# Designing a minibinder against Protein veg

The target is Protein veg from Bacillota, and the sequence used here may be one domain of it.

Target sequence: MNSMDSIRDELRSHIGKTAILKANKGRKKIVTKKGVIDAVYPSIFVVELLGHEQAGRKISFTYSDVLTETVQITVIDDETIKEQDAIIS

Starting binder, the first running best: MIKRRLIKEKRKGERRVTAYILEDEDGKKYLVIRIYDEDGDLNTAAVNKEEIKNKEWEKILEDILNKVLKKYIFYNGYKFVINLLKEKGVIEEQ

The two are predicted to dock like this:
């Protein structure tokens, strides 16, 4: 499985989760955004931005953008929320 | 190894649009159109190069990039680009 397929499969498992994205705009300009992984398509993935100024905006990247660190994604995983509270939920 | 070959880049102020061929590790090629807008957002559209049927696609691509630079793309920029590719006959409508 090539590197782009591996990234696509990983992102697909995280659809619906919140992620922090750091994107390099160029010339030392780093843009940090928070969003929800909205869709994973064969060639690109889409993040819906969070925040009242950006609500409803969608941005998209290729999987090679992740490989080259043009965008760095940190998924906020539900597993970082305590498992031992599962009884109440 | 992932390979990229720049075809063309156009700029207008802080807006920038690039078109390149991406080749993955299996040798599969994609036409990629990447957009940086005034808000710093990155929007990307990609199609499998095998879907490109029109022999004049590079010439048509020039027109597409010019249109993308002129248009404010607030939401689904990748869909806007894909629709332009279909409208201009670079890829077939499905």
């Amino acid at each position: 499985m090539n590197s782009m397929d591996s990234i696509r499969d990983e992102l697909r498992s995280h659809i619906g989760k919140t992620a922090i994205l750091k994107a390099n705009k160029g010339r030392k300009k780093i843009v940090t955004k928070k969003g929800v992984i909205d869709a994973v398509y064969p060639s690109i993935f889409v993040v819906e931005l969070l925040g009242h100024e950006q609500a409803g905006r969608k941005i998209s990247f290729t999987y090679s953008d992740v490989l080259t660190e043009t965008v760095q994604i940190t998924v906020i995983d539900d597993e970082t929320i305590k498992e031992q509270d599962a009884i109440i939920s | 190894m992932i390979k990229r070959r720049l075809i063309k880049e156009k700029r207008k102020g802080e807006r920038r649009v690039t078109a390149y061929i991406l080749e993955d590790e299996d040798g599969k090629k994609y036409l990629v159109i990447r957009i940086y807008d005034e808000d710093g957002d990155l929007n990307t559209a990609a199609v499998n190069k095998e879907e490109i049927k029109n022999k004049e696609w590079e010439k048509i691509l020039e027109d597409i990039l010019n249109k993308v630079l002129k248009k404010y793309i607030f939401y689904n920029g990748y869909k806007f680009v894909i629709n332009l590719l279909k409208e201009k006959g670079v890829i077939e409508e499905q």

The structures here are computed models, and every verdict on binding is a prediction drawn from them, not a measurement.

## 1. p.Glu14Arg with p.Asp26Tyr

This mutant changes two loop residues of the binder. It seems that the p.Glu14Arg and p.Asp26Tyr variant binds the target far less strongly than the running best, so the starting design is kept. Before the change, Glu14 has no steady target contact, while Asp26 hydrogen-bonds to target Asn2 and sits close to the like charge of target Asp5. The mutant's modelled pose is too uncertain to show new contacts. Tyr26 may relieve the charge clash, but it also gives up the carboxylate facing Asn2, and the pair cannot be untangled here.

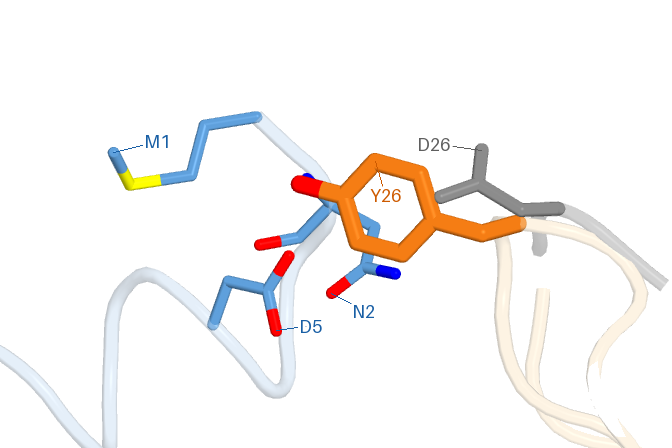
Binder substitution p.Asp26Tyr laid onto the earlier pose, with the old side chain gray, the new one orange, and target Met1, Asn2 and Asp5 blue. Here and below, any dashes link polar atoms that lie close in one sampled model; only those that persist from model to model count as bonds in the text.

## 2. p.Asp24Ser with p.Asn76Asp

One substitution is in strand 2 and the other in a loop. The double mutant's affinity probably stays level with the running best, and the starting design remains the reference. Ser24 keeps the hydrogen bond that Asp24 makes to target Asn2, which suggests that a small polar group is enough there. Asn76 has only slight contact with target Lys58, whereas Asp76 forms a salt bridge with it. Ile2 of the binder also gains packing against target Ser64. The added contacts bring no predicted net gain.

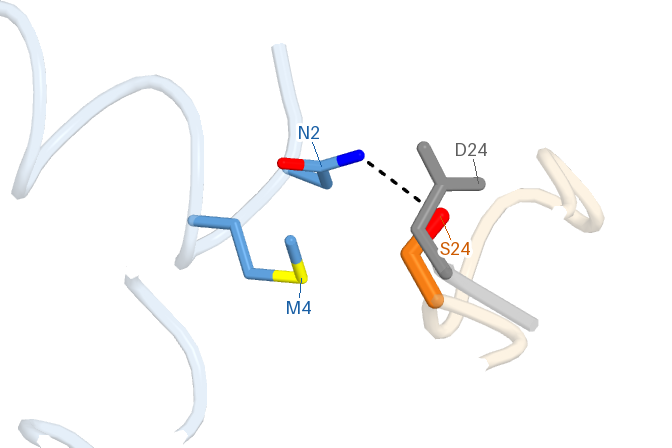
Binder substitution p.Asp24Ser beside target Asn2 and Met4.

## 3. p.Glu14Lys

This mutant returns to loop position 14 with a single substitution. Scoring p.Glu14Lys suggests far poorer binding to the target, and the starting design stays in place. Glu14 makes no steady target contact, and the model gives no trustworthy placement for Lys14, so the contacts do not explain the loss. What Lys14 shares with the earlier Arg14 is a switch from negative to positive charge, which is perhaps what this position tolerates badly.

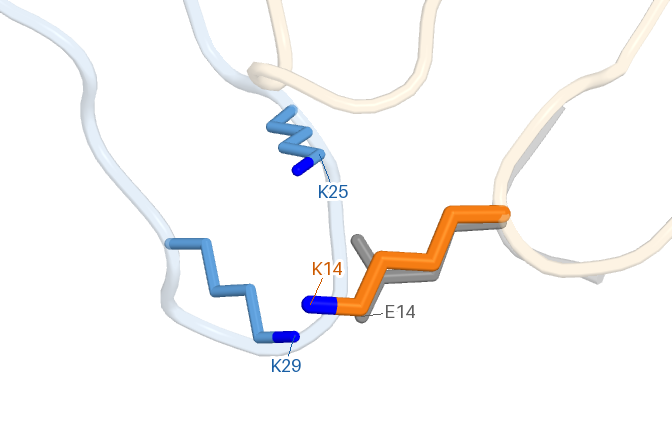
Binder substitution p.Glu14Lys laid onto the earlier pose, with target Lys25 and Lys29.

## 4. p.Asn43His with p.Tyr75Ile

Position 43 lies in strand 4 and position 75 in a loop. Together, p.Asn43His and p.Tyr75Ile in the binder are expected to raise affinity for the target by a large margin, and this mutant becomes the running best. Asn43 only grazes target Lys58, Ile59 and Ser60; His43 packs against Arg57 and hydrogen-bonds to the backbone of Lys58. Tyr75 packs on target Gly56 and Arg57, while Ile75 packs on Gln54 and pairs backbone to backbone with Lys58. Elsewhere, binder Arg16 gains a hydrogen bond to the backbone of target Lys25, Asp41 gains one to His52, and Ile73 now packs on Gln54. The fuller set of contacts probably helps, but the shares of the two substitutions remain unknown.

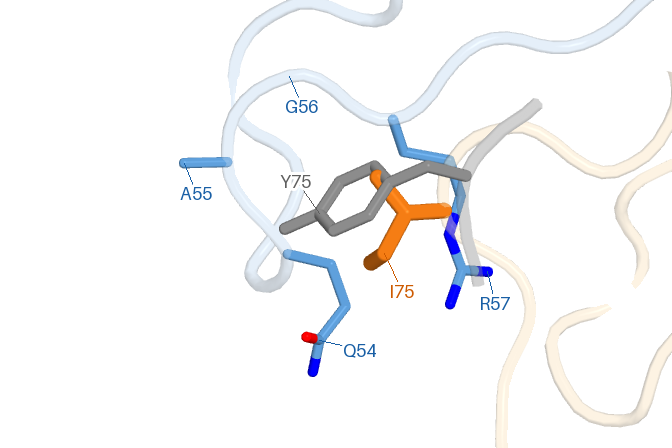
Binder substitution p.Tyr75Ile beside target Gln54, Ala55, Gly56 and Arg57.

## 5. p.Gly40Tyr with p.Ile73Tyr

Gly40 is in strand 4 and Ile73 in a loop. It seems that this variant binds the target far less strongly than the running best, which therefore stands. Gly40 lightly touches target Lys25 and Val31, and Ile73 packs on Gln54. With both tyrosines present, the modelled pose is not dependable enough to read. A bulky ring in place of glycine may simply not fit, though Tyr73 could be equally responsible.

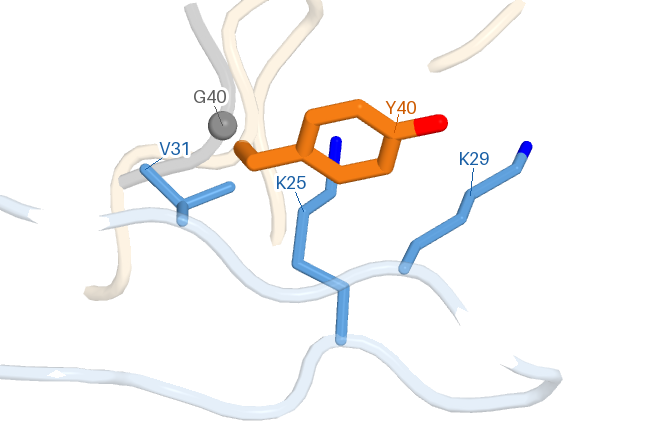
Binder substitution p.Gly40Tyr laid onto the earlier pose, with target Lys25, Lys29 and Val31.

## 6. p.Ile75Tyr with p.Val81Ile

This mutant restores tyrosine at loop position 75 and alters Val81 in helix 2. Its affinity probably sinks below the running best, which is retained. Tyr75 keeps the backbone pairing with target Lys58 but loses the packing on Gln54. Position 81 has no steady target contact before or after. Ile2 gains packing on target Ser64, yet Arg16 loses its bond to the Lys25 backbone, Asp41 its bond to His52, and His43 its packing on Arg57. The lost contacts are a likely reason, and the aliphatic side chain at 75 may support them.

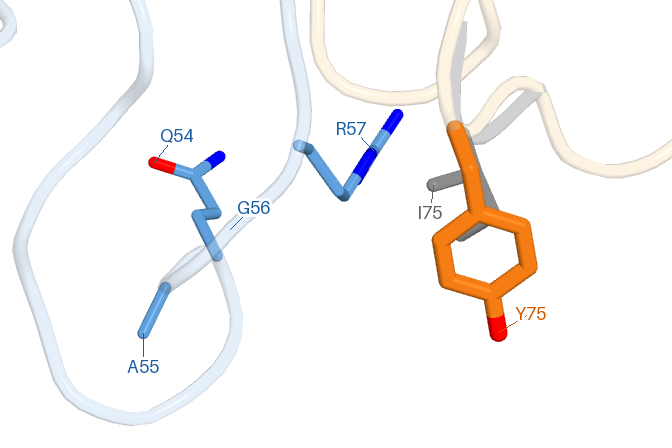
Binder substitution p.Ile75Tyr beside target Gln54, Ala55, Gly56 and Arg57.

## 7. p.Thr44Ser with p.Gly77Ser

Thr44 is in strand 4 and Gly77 in helix 2. Scoring this pair suggests far poorer binding to the target, so the running best is unchanged. Ser44 keeps its backbone hydrogen bonds with target Ser60 and its packing on Phe61, and gains a hydrogen bond to Asp65. It loses the side-chain hydrogen bond to the Ser60 backbone. Ser77, like Gly77, makes only marginal contact. Nearby, His43 gains packing on target Ile59, but Leu42 loses its backbone pairing with Ser60, and Asp41 loses both its bond to His52 and its packing on Ile59. Weaker strand pairing probably contributes.

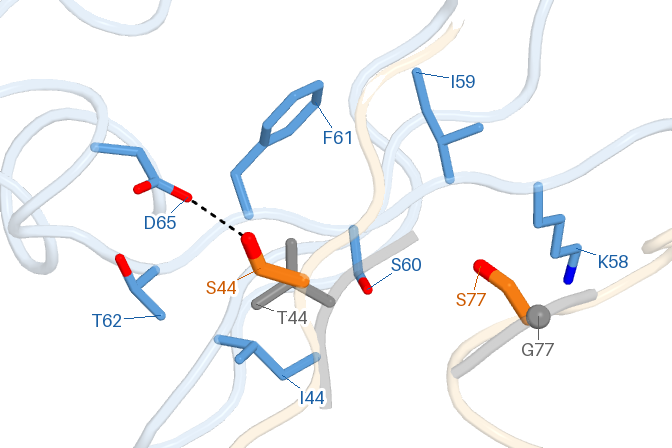
Binder substitutions p.Thr44Ser and p.Gly77Ser near target Ile44, Lys58, Ile59, Ser60, Phe61, Thr62 and Asp65.

## 8. p.Ile2Leu with p.Asp37Glu

Both substitutions are conservative: one in the loop at the start of the chain, the other in strand 3. Together they are expected to lower affinity for the target greatly, and the running best carries on. Ile2 packs on target Met4 and Leu67, and Asp37 forms a salt bridge with Arg57. No reliable contacts can be read for the mutant. Because hydrophobicity and charge are both preserved, side-chain shape or length may matter, but the pair does not show at which site.

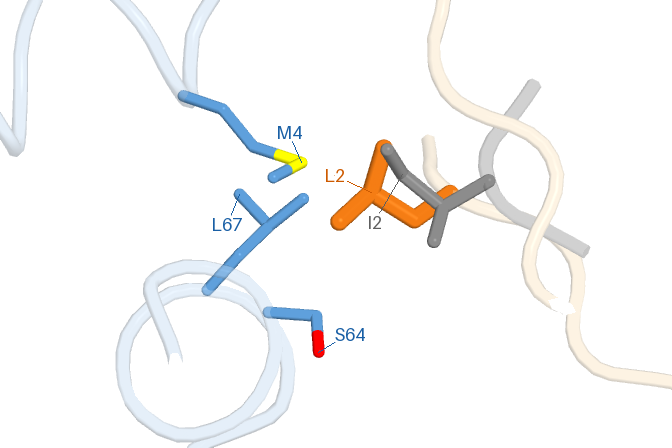
Binder substitution p.Ile2Leu beside target Met4, Ser64 and Leu67.

## 9. p.Val90Ile

Val90 sits in a loop near the end of the binder. It seems that the p.Val90Ile variant binds the target about as strongly as the running best, which is not replaced. Neither Val90 nor Ile90 has a steady target contact, which fits the small effect. The one recorded loss is the hydrogen bond from binder Arg16 to the backbone of target Lys25, so that bond may add little.

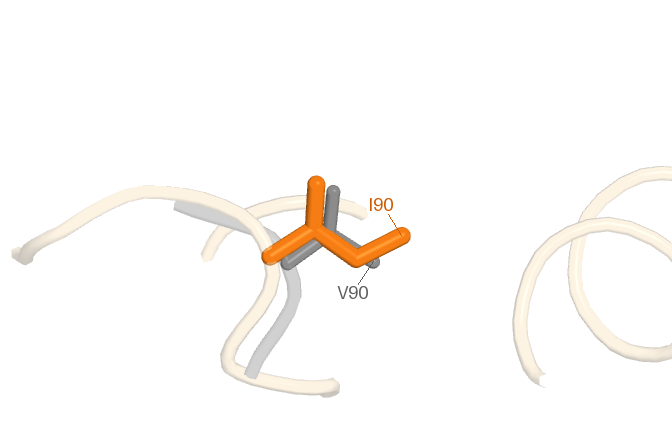
Binder substitution p.Val90Ile, with no target residue close enough to be drawn.

## 10. p.Asp39Ser

Asp39 lies in a loop before strand 4. The p.Asp39Ser variant's affinity probably sinks below the running best, which holds its place. Asp39 forms a salt bridge with target Arg57; Ser39 only brushes Arg57 and Lys33. Asp41 also loses its bond to target His52, His43 its packing on Arg57, and Ile73 its packing on Gln54. Serine is polar but uncharged, so it cannot replace the attraction to arginine, a likely reason for the decline.

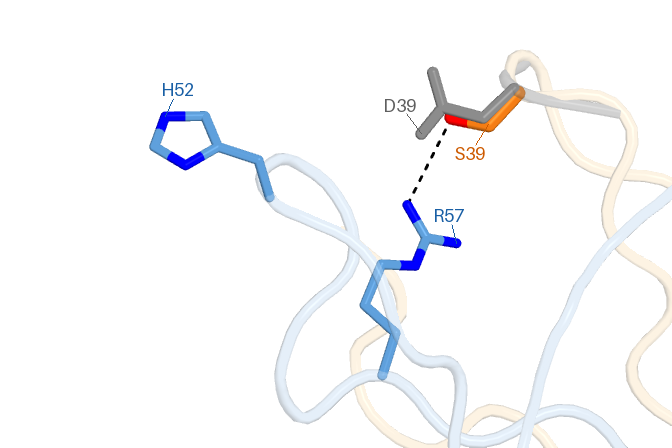
Binder substitution p.Asp39Ser beside target His52 and Arg57.

## 11. p.Ile73Phe

This mutant tests loop position 73 alone. Scoring p.Ile73Phe suggests far poorer binding to the target, leaving the running best as it was. Ile73 packs on target Gln54, but Phe73 finds no steady contact. His43 exchanges its packing on Arg57 for a hydrogen bond to it and packing on Ile59, while Ile2 loses Leu67 and Asp41 loses His52. The larger, flat ring appears to suit this site less well than the compact isoleucine.

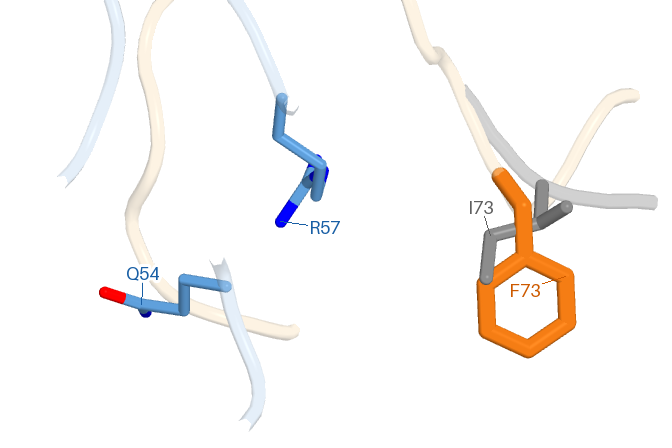
Binder substitution p.Ile73Phe beside target Gln54 and Arg57.

## 12. p.Tyr78Ile

Tyr78 is in helix 2. In the binder, p.Tyr78Ile is expected to lower affinity for the target sharply, and the running best is kept. Tyr78 packs on target Tyr41, Ile44, Val46 and Ser60, a broad and mostly hydrophobic patch. The model offers no firm pose for Ile78. Isoleucine is hydrophobic too, so the loss probably reflects the missing size or aromatic character of tyrosine.

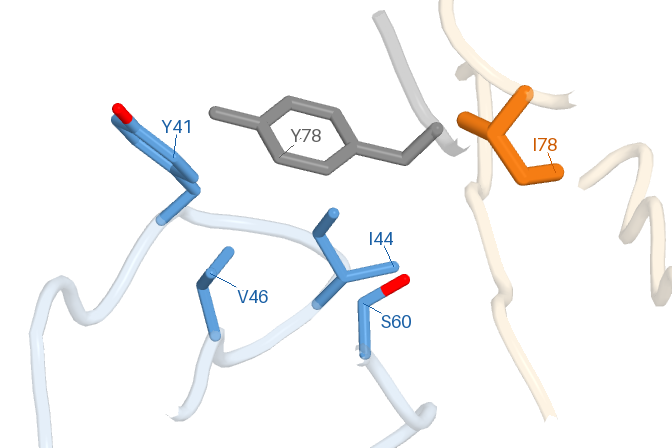
Binder substitution p.Tyr78Ile laid onto the earlier pose, with target Tyr41, Ile44, Val46 and Ser60.

## 13. p.Arg4Tyr with p.Glu25Arg

Arg4 is in strand 1 and Glu25 in a loop. It seems that this double variant binds the target far less strongly than the running best, which remains in use. Arg4 hydrogen-bonds to target Ser64, and Tyr4 has no steady contact. Glu25 hydrogen-bonds to both the side chain and the backbone of target Ser3, while Arg25 merely grazes Met1. Asp41 and His43 also lose contacts with His52 and Arg57. The loss of polar bonds at both sites probably matters, in unknown proportion.

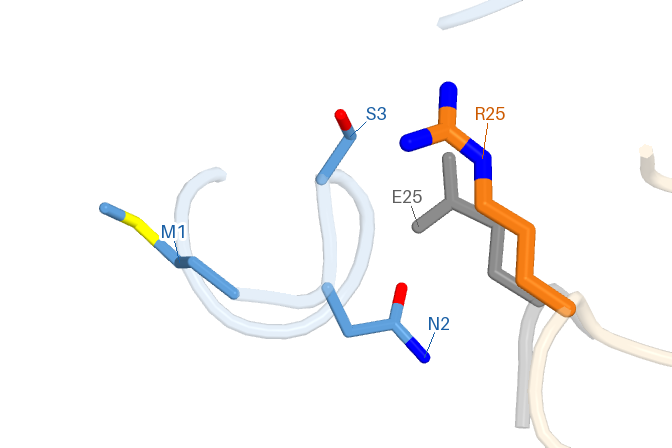
Binder substitution p.Glu25Arg beside target Met1, Asn2 and Ser3.

## 14. p.Tyr36Arg with p.His43Tyr

The two sites lie in strands 3 and 4. The double mutant's affinity probably sinks far below the running best, which is carried forward. Tyr36 only lightly touches target Lys25, whereas His43 packs on Arg57 and hydrogen-bonds to the Lys58 backbone. No dependable pose emerges for the mutant. Arg36 would place positive charge near a lysine, a plausible drawback, but the change at His43 may be just as costly.

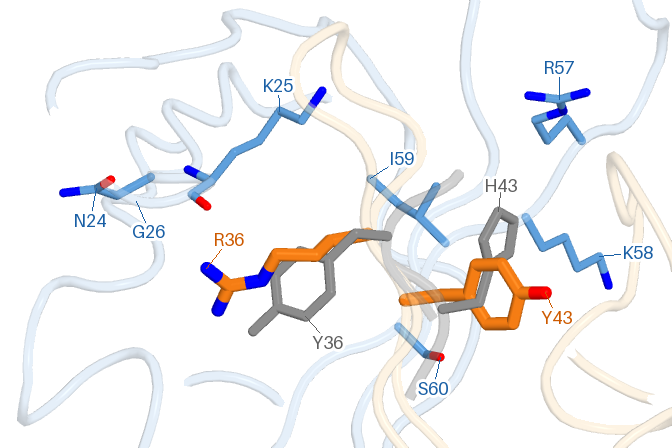
Binder substitutions p.Tyr36Arg and p.His43Tyr laid onto the earlier pose, with target Asn24, Lys25, Gly26, Arg57, Lys58, Ile59 and Ser60.

## 15. p.Leu22Phe

Leu22 is in strand 2. Scoring p.Leu22Phe suggests poorer binding to the target, so the running best persists. Phe22 still packs on target Met4 and Ser64, just as Leu22 does. The recorded loss is next door, where binder Val32 no longer packs on target Thr62. The bulkier ring may disturb its neighbor, though the contacts explain the result only in part.

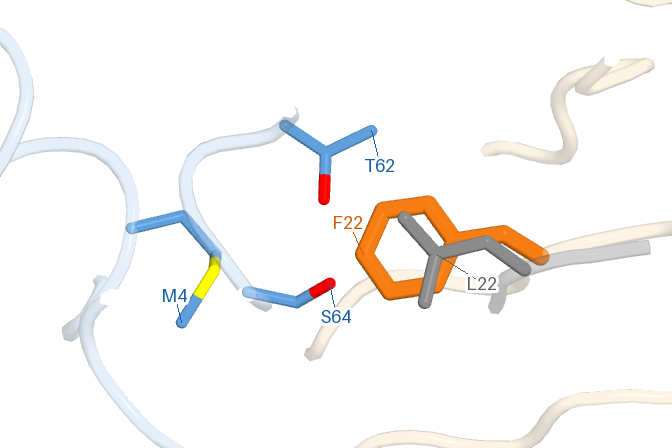
Binder substitution p.Leu22Phe beside target Met4, Thr62 and Ser64.

## 16. p.Asp41Ser

Asp41 is in strand 4. In the binder, p.Asp41Ser is expected to lower affinity for the target by a wide margin, and the running best stays. Asp41 forms salt bridges with target Lys33 and Arg57, hydrogen-bonds to His52 and packs on Ile59. The mutant has no pose firm enough to interpret. Serine carries no charge to balance the two basic residues, which probably accounts for much of the loss.

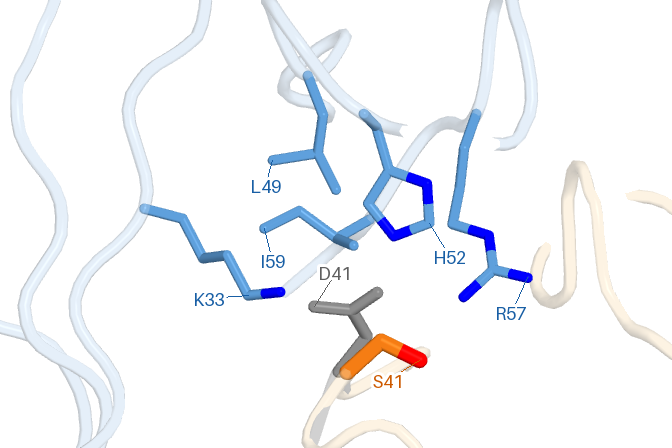
Binder substitution p.Asp41Ser laid onto the earlier pose, with target Lys33, Leu49, His52, Arg57 and Ile59.

## 17. p.Leu42Met

Leu42 is the next residue along strand 4. It seems that the p.Leu42Met variant binds the target more strongly than the running best, and it takes over that role. Leu42 packs on target Phe61 and pairs through its backbone with Ser60. Met42 keeps both contacts and also packs on Ala23 and Lys25. Methionine's longer, flexible hydrophobic side chain probably allows this wider reach.

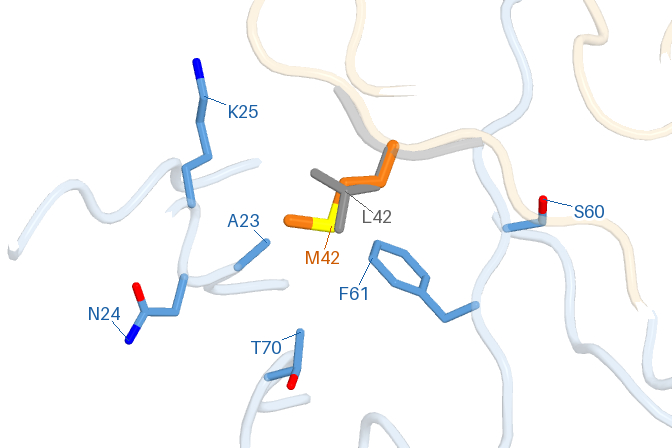
Binder substitution p.Leu42Met beside target Ala23, Asn24, Lys25, Ser60, Phe61 and Thr70.

## 18. p.Arg34Lys with p.Ile75Ser

Arg34 is in strand 3 and Ile75 in its familiar loop. This variant's affinity probably sinks below the running best, which is not displaced. Lys34 keeps the salt bridge with target Asp65. Ser75 hydrogen-bonds through its side chain to the Lys58 backbone, replacing the backbone pairing of Ile75. Arg4 gains bonds to Asp65 and Thr68, and Asp41 packs on Lys33, but His43 loses its contacts with Arg57 and Lys58, and Tyr78 loses Ser60. The loss around His43 may outweigh the gains.

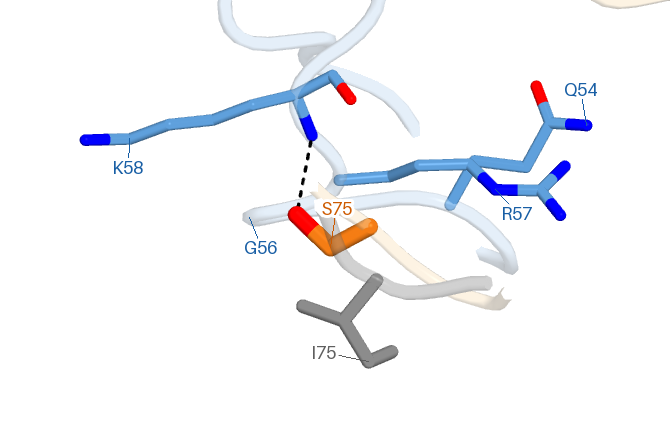
Binder substitution p.Ile75Ser beside target Gln54, Gly56, Arg57 and Lys58.

## The overall best design

The best design is the p.Leu42Met mutant, which also carries p.Asn43His and p.Tyr75Ile. It is predicted to bind far more strongly than the starting design.

Final binder sequence: MIKRRLIKEKRKGERRVTAYILEDEDGKKYLVIRIYDEDGDMHTAAVNKEEIKNKEWEKILEDILNKVLKKYIFINGYKFVINLLKEKGVIEEQ

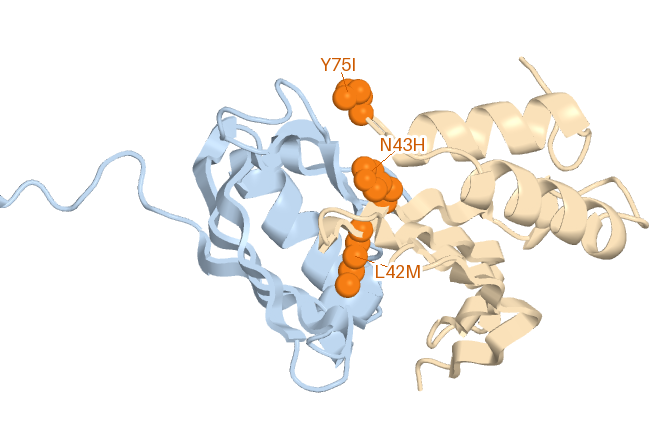
The whole final complex, with the target pale blue, the binder pale orange, and the side chains that differ from the start shown as orange spheres.

## What this target wants from a binder

The predictions favor acidic side chains opposite the target's basic patch. Asp41, facing Lys33 and Arg57, and Asp39, facing Arg57, both lose out when replaced singly by serine. Asp37 also meets Arg57, but it is tested only alongside Ile2, so its own weight is uncertain.

Strand 4 carries much of the interface. At position 42, a long, flexible methionine is favored over leucine against Ala23, Lys25 and Phe61. Thr44 and His43 look worth keeping beside Ser60, Arg57 and Lys58, although both are tested only in pairs.

Tyr78 should stay a large aromatic over Tyr41, Ile44 and Val46. Elsewhere, bigger rings are not favored: phenylalanine fares worse than leucine at 22 and than isoleucine at 73. Isoleucine also looks best at 75, ahead of tyrosine and serine, with the caution that every test there includes a second substitution.

Finally, the predictions advise against positive charge at position 14, even though no contact explains why. Polar contacts with the target's first residues, through Glu25 and position 24, seem worth preserving; serine appears adequate at 24. Position 90 tolerates isoleucine, but changes so far from the target offer little to gain.